# A helical minibinder against a globin-sensor domain

The binder covers a largely helical surface on a globin-sensor domain-containing protein from Nitrobacteraceae. Leucines and alanines form a nonpolar strip there, bordered by charged and polar side chains. The 70-residue binder has two helices and an acidic C-terminal tail.

Target sequence: MDKLIRFLDIDPTAQLHAAAIWLLIEHRVDHTIEVFYADMRQSDPALGLNDQTVRRLKVKQREHWRALFESRLDLQYFNSASLIGIRHSQIGLDPKWYIAGYARIKNDFSRVILNAELPLTTKASFLVTLDKYVALDMALALSSYTSLLLD

Starting binder sequence: QTYEEFRENFLPIILAFFDVIENSDSDDEEDEELFKEIAAKIFSEFQEKAEKFRKKYRKKNGDDDDDDFL

Backbone model:
């Protein structure tokens, strides 16, 4: 994890960017997650995502995105993110839906940043940090999937 | 302080810090280290306050109907 954070060039300035991003997107995130699961259920009904499962997953997804953007990206975050990835693998969620889901969610957050009344240079910095954070989280989730499949 | 007031007050503080950095001409390693140190301090205060509000929500949304007797 420490090597990946260094490779992505995540430092204390990026952590403060992430906090600002969360403050910008927070009230949008529930809608983003709602649309994501609705579209996924329609695209692949064989996933077996009933209403109760989706309600539980939406709560956990919101908590996870908040925790990511507010995180010091320490061992506590790493363990929590890995457990969430493992739990989604256990319900049979195909990894391609994880990858496509991350892209859909990042695009929506990007639109919130672009529509904010901020200087262009600030928007650019926030978009770079958003990409770093989504990439980190996706890498952890996929590593958890891979570890379970090989065991 | 309400959660909405926290959010409305903290975002301008973060934006003001980044405005100072953007208007700085410094490329020195010492200045970059100072900026990172200040960013870490601002982030720590943000995180501490955000966690206080999260604890309030967890307490209110407990799974025991009798929590009001505490």
């Amino acid at each position: 994890m420490d090597k990946l954070i260094r490779f992505l060039d995540i430092d204390p300035t990026a952590q403060l960017h992430a906090a600002a991003i969360w403050l910008l997107i927070e009230h949008r995130v529930d809608h983003t997650i709602e649309v994501f699961y609705a579209d996924m259920r329609q695209s692949d009904p064989a996933l077996g995502l009933n209403d109760q499962t989706v309600r539980r997953l939406k709560v956990k997804q919101r908590e996870h995105w908040r925790a990511l953007f507010e995180s010091r990206l320490d061992l506590q975050y790493f363990n929590s993110a890995s457990l969430i990835g493992i739990r989604h693998s256990q319900i049979g969620l195909d990894p391609k839906w994880y990858i496509a889901g991350y892209a859909r969610i990042k695009n929506d957050f990007s639109r919130v940043i672009l529509n904010a009344e901020l200087p262009l240079t600030t928007k650019a910095s926030f978009l770079v940090t958003l990409d770093k954070y989504v990439a980190l989280d996706m890498a952890l989730a996929l590593s958890s999937y891979t570890s379970l499949l090989l065991d | 302080q309400t959660y909405e007031e926290f959010r409305e007050n903290f975002l301008p503080i973060i934006l003001a810090f980044f405005d100072v950095i953007e208007n700085s001409d410094s490329d020195d390693e010492e200045d970059e280290e100072l900026f990172k140190e200040i960013a870490a301090k601002i982030f720590s205060e943000f995180q501490e306050k955000a966690e206080k509000f999260r604890k309030k929500y967890r307490k209110k949304n407990g799974d025991d109907d009798d929590d009001d007797f505490l």

Every structure and binding effect described here is computed, not measured. A script chooses the mutations, always in the binder, and applies them to the parent, the best design so far. They carry forward only when a design becomes the new parent.

## The polar rim and its neighbors

With the starting parent as the baseline, S44P+R54Y sharply lowers predicted affinity. In the parent's helix 2, Ser44 hydrogen-bonds to target Arg72 and Arg54 forms a salt bridge with target Glu70. No reliable complex is modelled, plausibly because proline disrupts the helix and tyrosine lacks the positive charge.

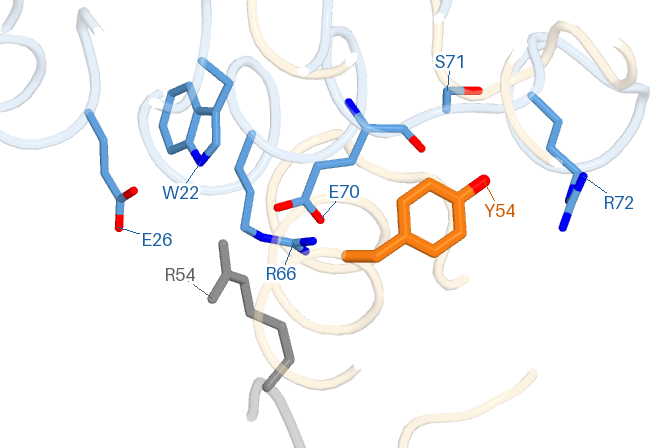
R54Y superposed on the parent's pose near target Arg66 and Glu70, with the old side chain gray, the new one orange and target residues blue. In every panel, a dashed line is a polar contact in that particular model; only those that persist from model to model count as bonds in the text.

For F17L+R54K, predicted affinity is greatly diminished versus the parent. Phe17, in helix 1, rests against target Leu16, and leucine offers less surface. Lysine keeps the charge of Arg54 but may not match its reach toward target Glu70. The binder's placement becomes uncertain, and either mutation could be responsible.

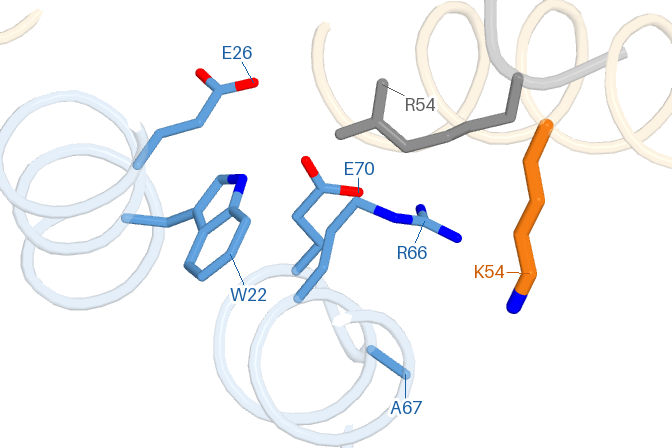
R54K with target Arg66 and Glu70.

## The nonpolar strip

For predicted binding, R7H+F46L is very harmful. Arg7 and Phe46 meet target Leu23 from opposite helices, and Phe46 also contacts target Ala19 and Glu70. The design finds no convincing pose, perhaps because the shorter side chains leave this patch poorly covered.

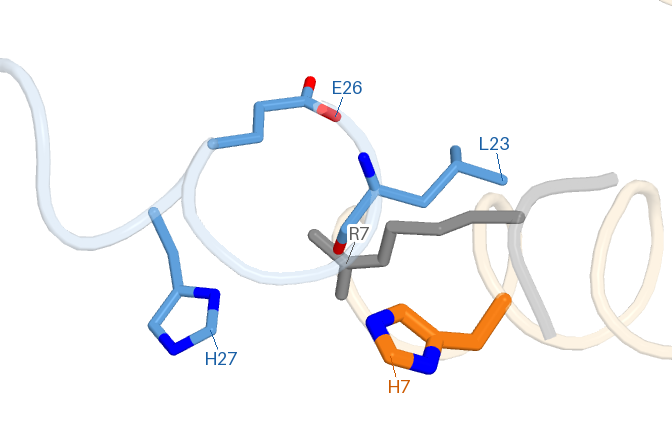
R7H overlaid on the parent's pose beside target Leu23, Glu26 and His27.

The result of I14P+I42T+F43M+F46N is much poorer predicted binding, with no well-defined complex. The parent's Ile14, Ile42 and Phe43 all contact target Leu16, with Phe46 nearby on target Ala19. Adding polarity, removing aromatic rings and placing proline within helix 1 could each undermine this cluster.

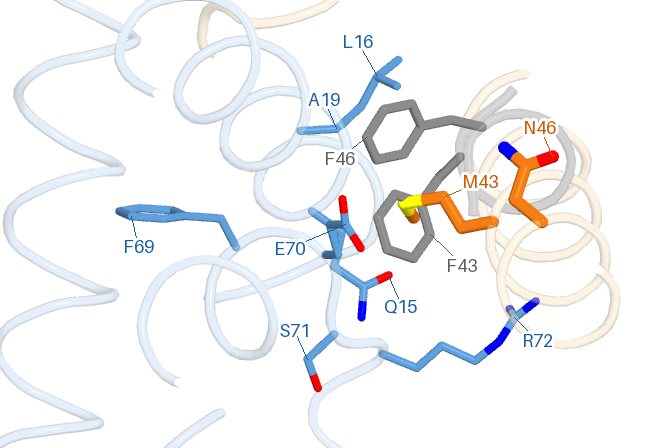
F43M+F46N overlaid on the parent's pose near target Leu16, Ala19 and Glu70.

With L11Y+F46I, the modelled complex seems far more loosely bound. Leu11 normally fits against target Ala20, Leu23 and Leu24, where tyrosine may be too bulky. Beta-branched isoleucine probably cannot reproduce the flat face of Phe46. The pose is too uncertain to test either idea.

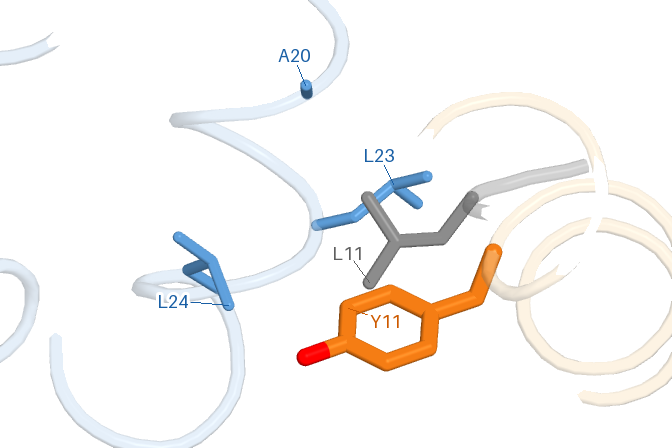
L11Y with target Ala20, Leu23 and Leu24.

For R7E+L11A+F18K+I42Y, predicted binding is much lower, and the docking is unresolved. Phe18 had covered target Thr13, Leu16 and His17, a patch likely to suit a ring better than a charge. Ala11 also removes nonpolar bulk, Tyr42 may crowd target Leu16, and Glu7 could repel target Glu26.

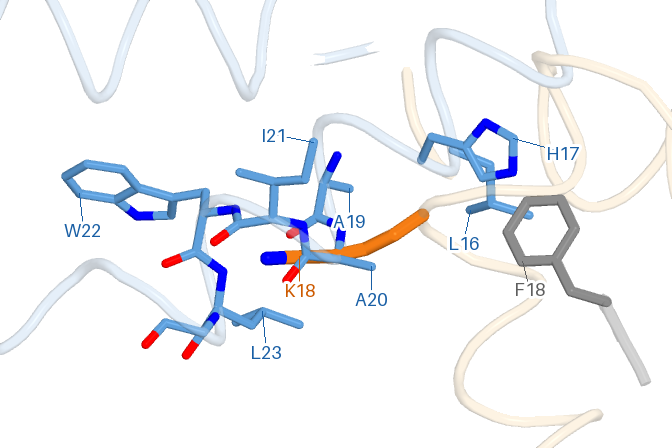
F18K overlaid on the parent's pose near target Leu16, His17 and Ala20.

## Aromatic positions and helix 2

Relative to the parent, F10Y+F18Y+F43M+F46M steeply lowers predicted affinity. Phe10 only grazes target Leu23, whereas Phe43 spreads across target Gln15, Leu16, Ala19 and the Glu70–Arg72 segment. No dependable pose emerges despite the mild substitutions. Ring shape may matter in helix 2, although the new hydroxyls in helix 1 could also contribute.

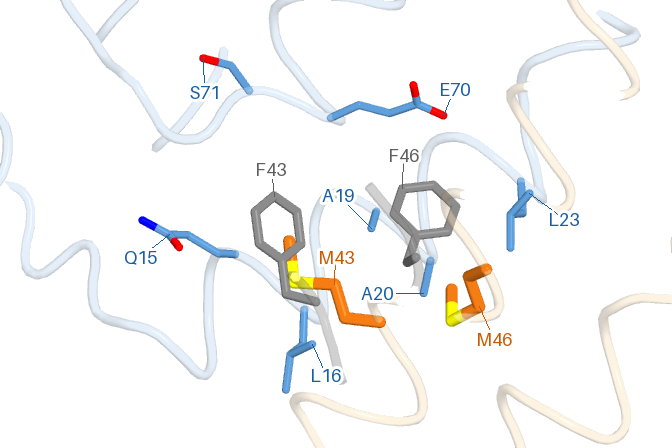
F43M+F46M with target Leu16, Ala19, Leu23 and Glu70.

For K41E+S44E+F46Y+Y57W, predicted affinity is improved, and this design becomes the parent. Glu44 turns the hydrogen bond with target Arg72 into a salt bridge. Tyr46 keeps the ring contacts with target Ala19, Leu23 and Glu70 and adds a hydrogen bond to that glutamate. Trp57 newly reaches target Val59 and Glu63, while position 41 remains off the interface.

These gains apparently outweigh losing the Phe43 contact with target Ser71 and the Gln47 hydrogen bond to target Arg72. Charge pairing and an added hydroxyl both suit the polar rim, but no single mutation can be credited.

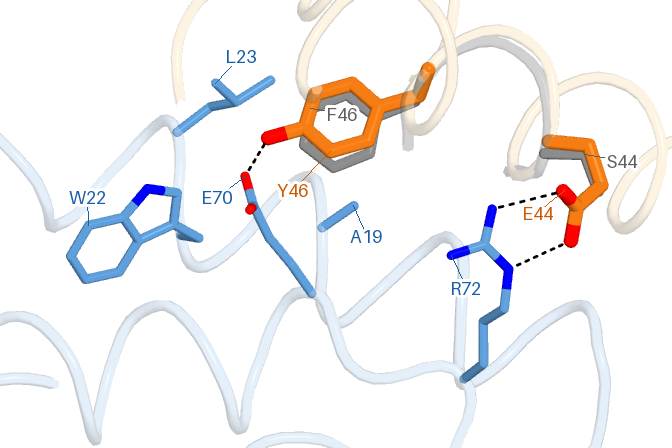
F46Y+S44E with target Ala19, Leu23, Glu70 and Arg72.

## Helix 1 and the tail

For predicted binding, R7M+L15D is severely harmful. In this parent, Arg7 forms a salt bridge with target Glu26 and a hydrogen bond to the backbone of target Leu23, which methionine cannot replicate. Asp15 puts a charge where leucine lay against target Leu118 and Phe126. Either could explain why the binder has no settled position.

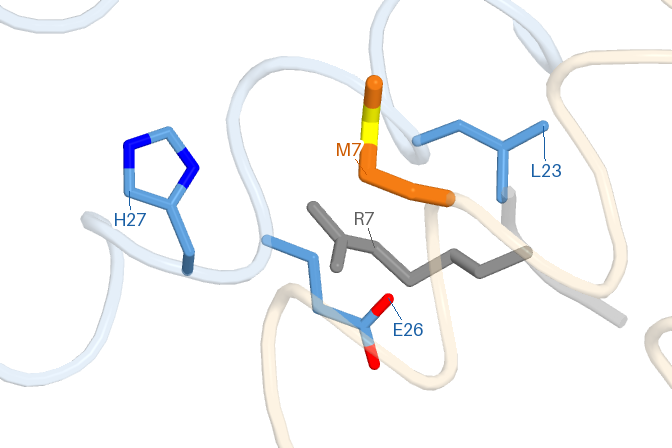
R7M overlaid on the parent's pose beside target Leu23, Glu26 and His27.

I14Q+D64L gives far poorer predicted binding and no trustworthy pose. Ile14 sits on target Leu16 and Ala20, whereas Asp64, in the tail, has no lasting target contact. Burying a polar amide against the nonpolar strip is therefore the likelier cause.

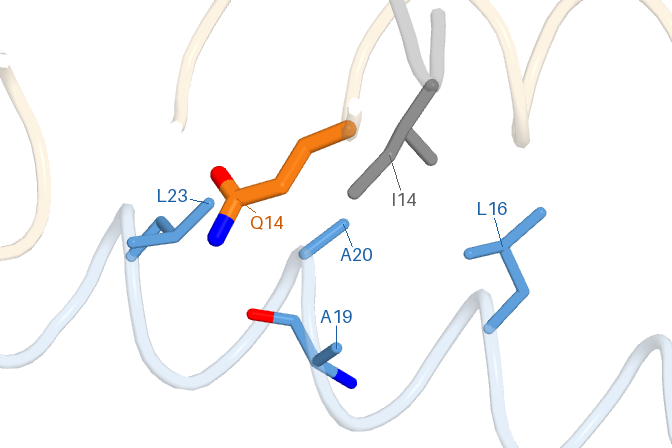
I14Q overlaid on the parent's pose near target Leu16 and Ala20.

With R7Y+E44Y+D65W+L70Y, the predicted complex seems much looser, and its geometry is unclear. The parent's Arg7, Glu44 and Asp65 form salt bridges with target Glu26, Arg72 and Arg56, respectively, which neutral rings cannot maintain. The terminal Leu70, which lay against target His88, also becomes bulkier.

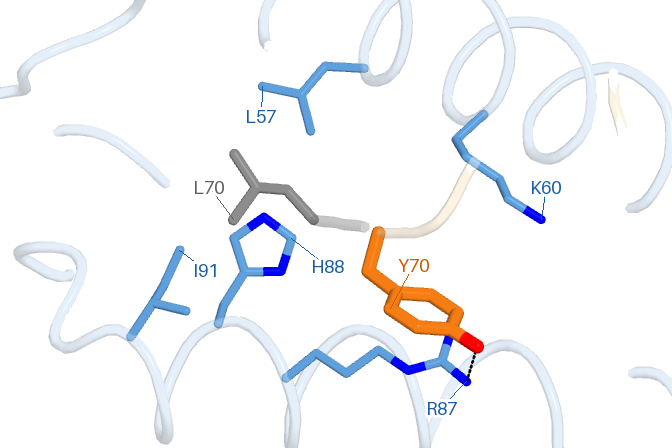
L70Y with target Leu57, Lys60 and His88.

## Helix 2 and the adjoining rim

For E22L+F43H+E44S+W57Y, predicted binding is far lower. His43 still touches target Leu16 but loses Gln15 and Ala19, suggesting that a smaller, polar ring fits poorly. Ser44 gives up the salt bridge to target Arg72, Tyr57 leaves target Val59 and Glu63, and Leu22 loses a faint contact with target Thr121 and Thr122. Binder Tyr3 also disengages from target Glu26, indicating a wider disturbance.

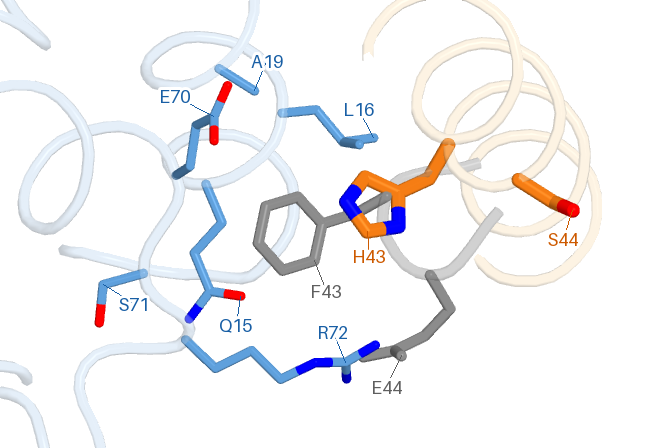
F43H+E44S with target Gln15, Leu16, Ala19 and Arg72.

Against the parent, A39E+E44L+D63E+F69W markedly lowers predicted affinity. Leu44 and Glu63 of the binder lose the salt bridges to target Arg72 and Lys60. Glu39 retains contact with target Pro12 and Leu16 and adds hydrogen bonds to target Thr13, but binder Phe18 loses that threonine. Trp69 gains target Ile84 and Arg87. The new contacts appear not to compensate for the lost charge pairs and possible crowding at position 39.

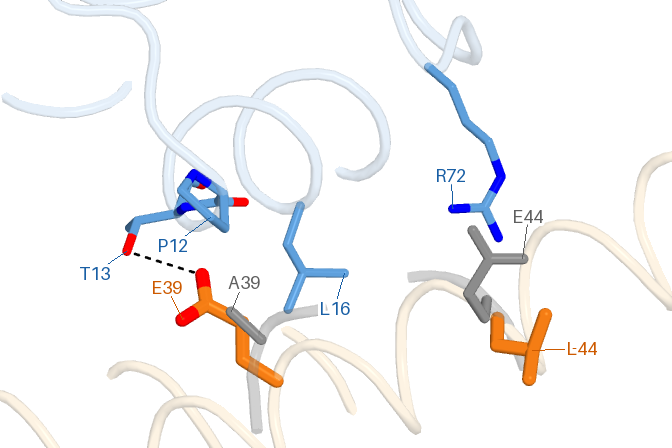
A39E+E44L with target Pro12, Thr13, Leu16 and Arg72.

For P12K+Q47R, predicted affinity is improved, making this the new parent. Arg47 keeps glutamine's hydrogen bond to the backbone of target Glu70 and its contact with target Arg72, despite the like charge. Position 12 has no persistent target contact before or after, but removing proline may regularize helix 1. Consistent with that, binder Glu4 gains a hydrogen bond to target His27, and Arg7 now also packs against target Glu26. Trp57 loses its target contacts, so they appear dispensable.

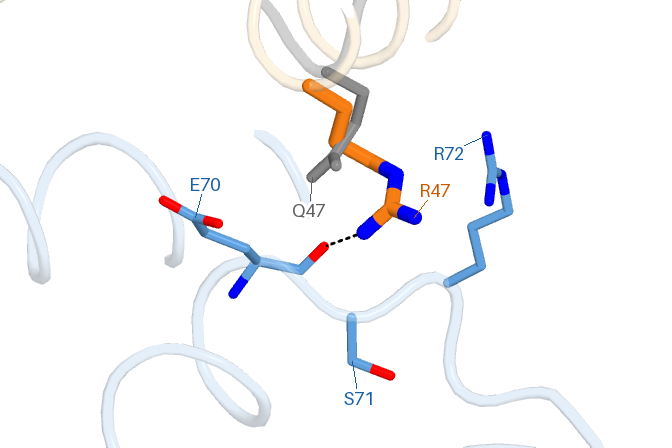
Q47R with target Glu70, Ser71 and Arg72.

For predicted binding, E4D+K36L+A40S+F43N is highly detrimental, leaving no credible pose. Asn43 removes the broad aromatic contact around target Leu16, and Leu36 cannot keep lysine's salt bridge to target Asp11. Ser40 adds polarity against target Pro12, while Asp4 may be too short to reach target His27.

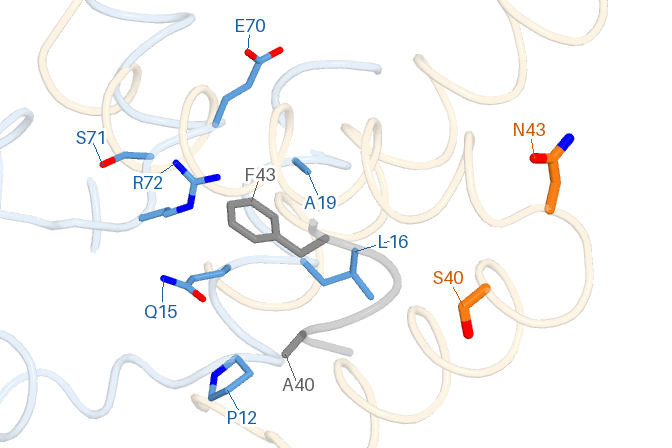
F43N+A40S overlaid on the parent's pose near target Pro12, Leu16 and Ala19.

## The ends of the interface

Y3R+A50S+D67Y+L70G yields poorer predicted binding. Arg3 trades tyrosine's hydrogen bond and packing for a salt bridge with target Glu26, and Ser50, previously a marginal contact, hydrogen-bonds to target Glu70. However, binder Glu4 and Arg7 both release target His27, and the mutated tail positions leave target Leu57 and Lys60. The new polar bonds seem insufficient to offset these losses.

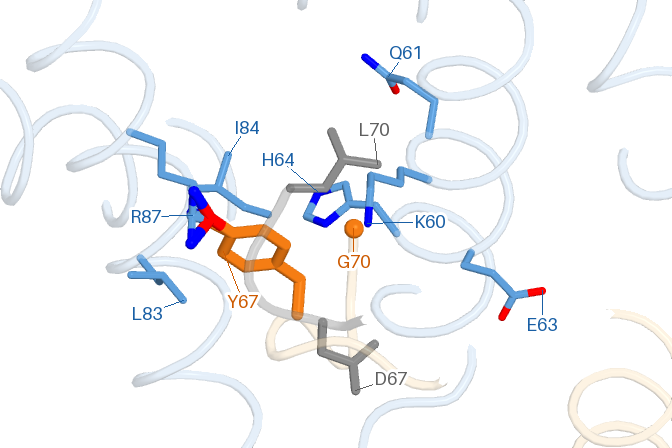
L70G+D67Y with target Lys60, Glu63 and Arg87.

With E4P+A40G+R47K+L70V, the modelled complex seems more loosely bound. Lys47 preserves arginine's contacts, but Gly40 only brushes target Pro12 and Val70 sits lightly on target Leu57 and Lys60. Pro4 cannot hydrogen-bond to target His27, and Arg7 loses that histidine too. Glycine and proline may also destabilize their helices.

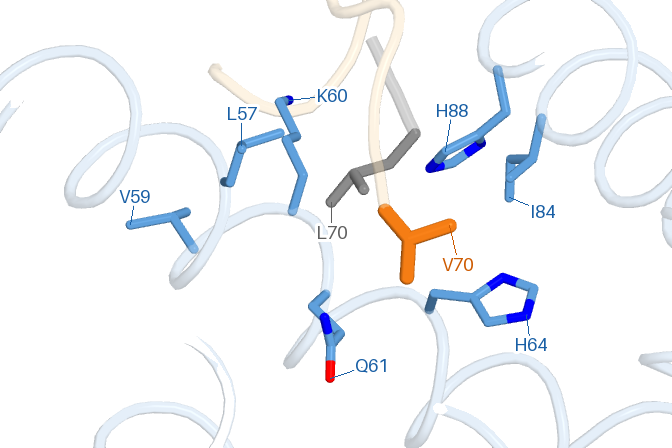
L70V with target Leu57, Lys60 and His88.

For R7F+F18T+A39M+I42N, predicted binding is drastically lower, with no secure placement. Phenylalanine cannot supply the polar bonds from Arg7 to target Glu26, His27 and the Leu23 backbone. The remaining mutations all surround target Leu16, where Thr18 and Asn42 reduce nonpolar cover and Met39 may be too large.

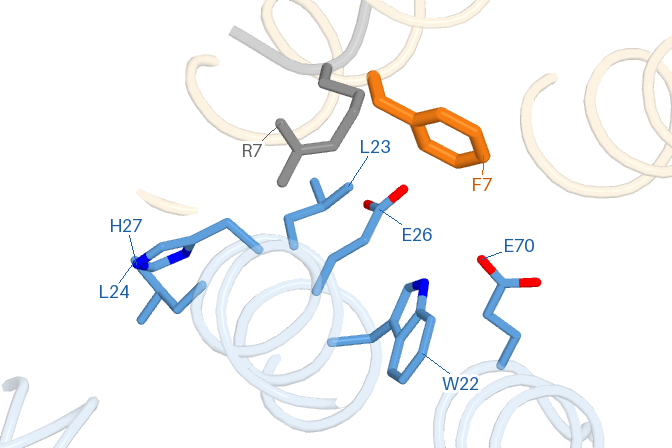
R7F with target Leu23, Glu26 and His27.

With the parent as the baseline, D66N+L70V leaves predicted affinity about the same, so the parent stands. Asp66 had skimmed target Lys60 and Leu70 had rested on target Leu57 and Lys60, yet neither replacement holds a steady contact. The tail's tip thus seems to contribute little, and the earlier loss involving L70V probably arose from its companion mutations.

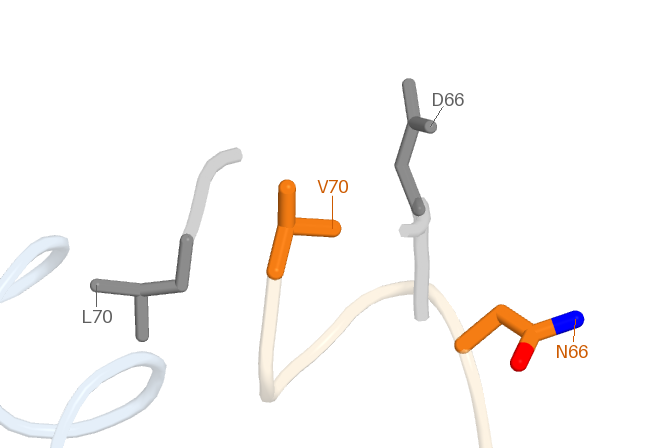
L70V+D66N, with the parent overlaid on the new pose and no target residue close enough to draw.

## The resulting interface

The best design carries P12K+K41E+S44E+F46Y+Q47R+Y57W. Its predicted binding is far better than that of the starting binder, and its interface is modelled with confidence.

Final binder sequence: QTYEEFRENFLKIILAFFDVIENSDSDDEEDEELFKEIAAEIFEEYREKAEKFRKKWRKKNGDDDDDDFL

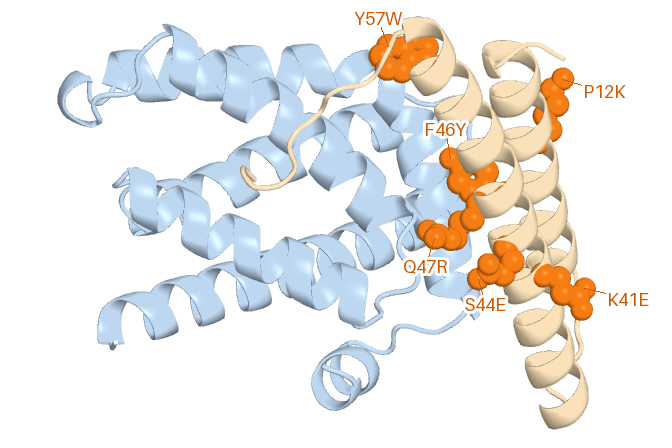
The final complex, with the target pale blue, the binder pale orange and side chains that differ from the start as orange spheres.

Because mutations always come in groups, individual preferences remain inferences. The predictions favor nonpolar cover over target Leu16, Ala19, Ala20 and Leu23, supplied by binder Leu11, Ile14, Phe17, Phe18, Ile42 and Phe43. Leu15 extends that cover to target Leu118 and Phe126, and alanines at 39 and 40 fit against target Pro12. Position 46 appears to need an aromatic ring, with tyrosine also bonding to target Glu70.

Around the rim, the predictions favor complementary charges: binder Arg7 with target Glu26, Lys36 with target Asp11, Glu44 with target Arg72, and Arg54 with target Glu70. They also favor binder Glu4 and Arg7 engaging target His27, and a hydrogen-bond donor at 47 for the backbone of target Glu70. The tail's tip looks more tolerant. The changes to avoid are proline or glycine within the helices, new polar groups against the nonpolar strip, loss of the rings at 43 and 46, and trading rim salt bridges for hydrophobic bulk.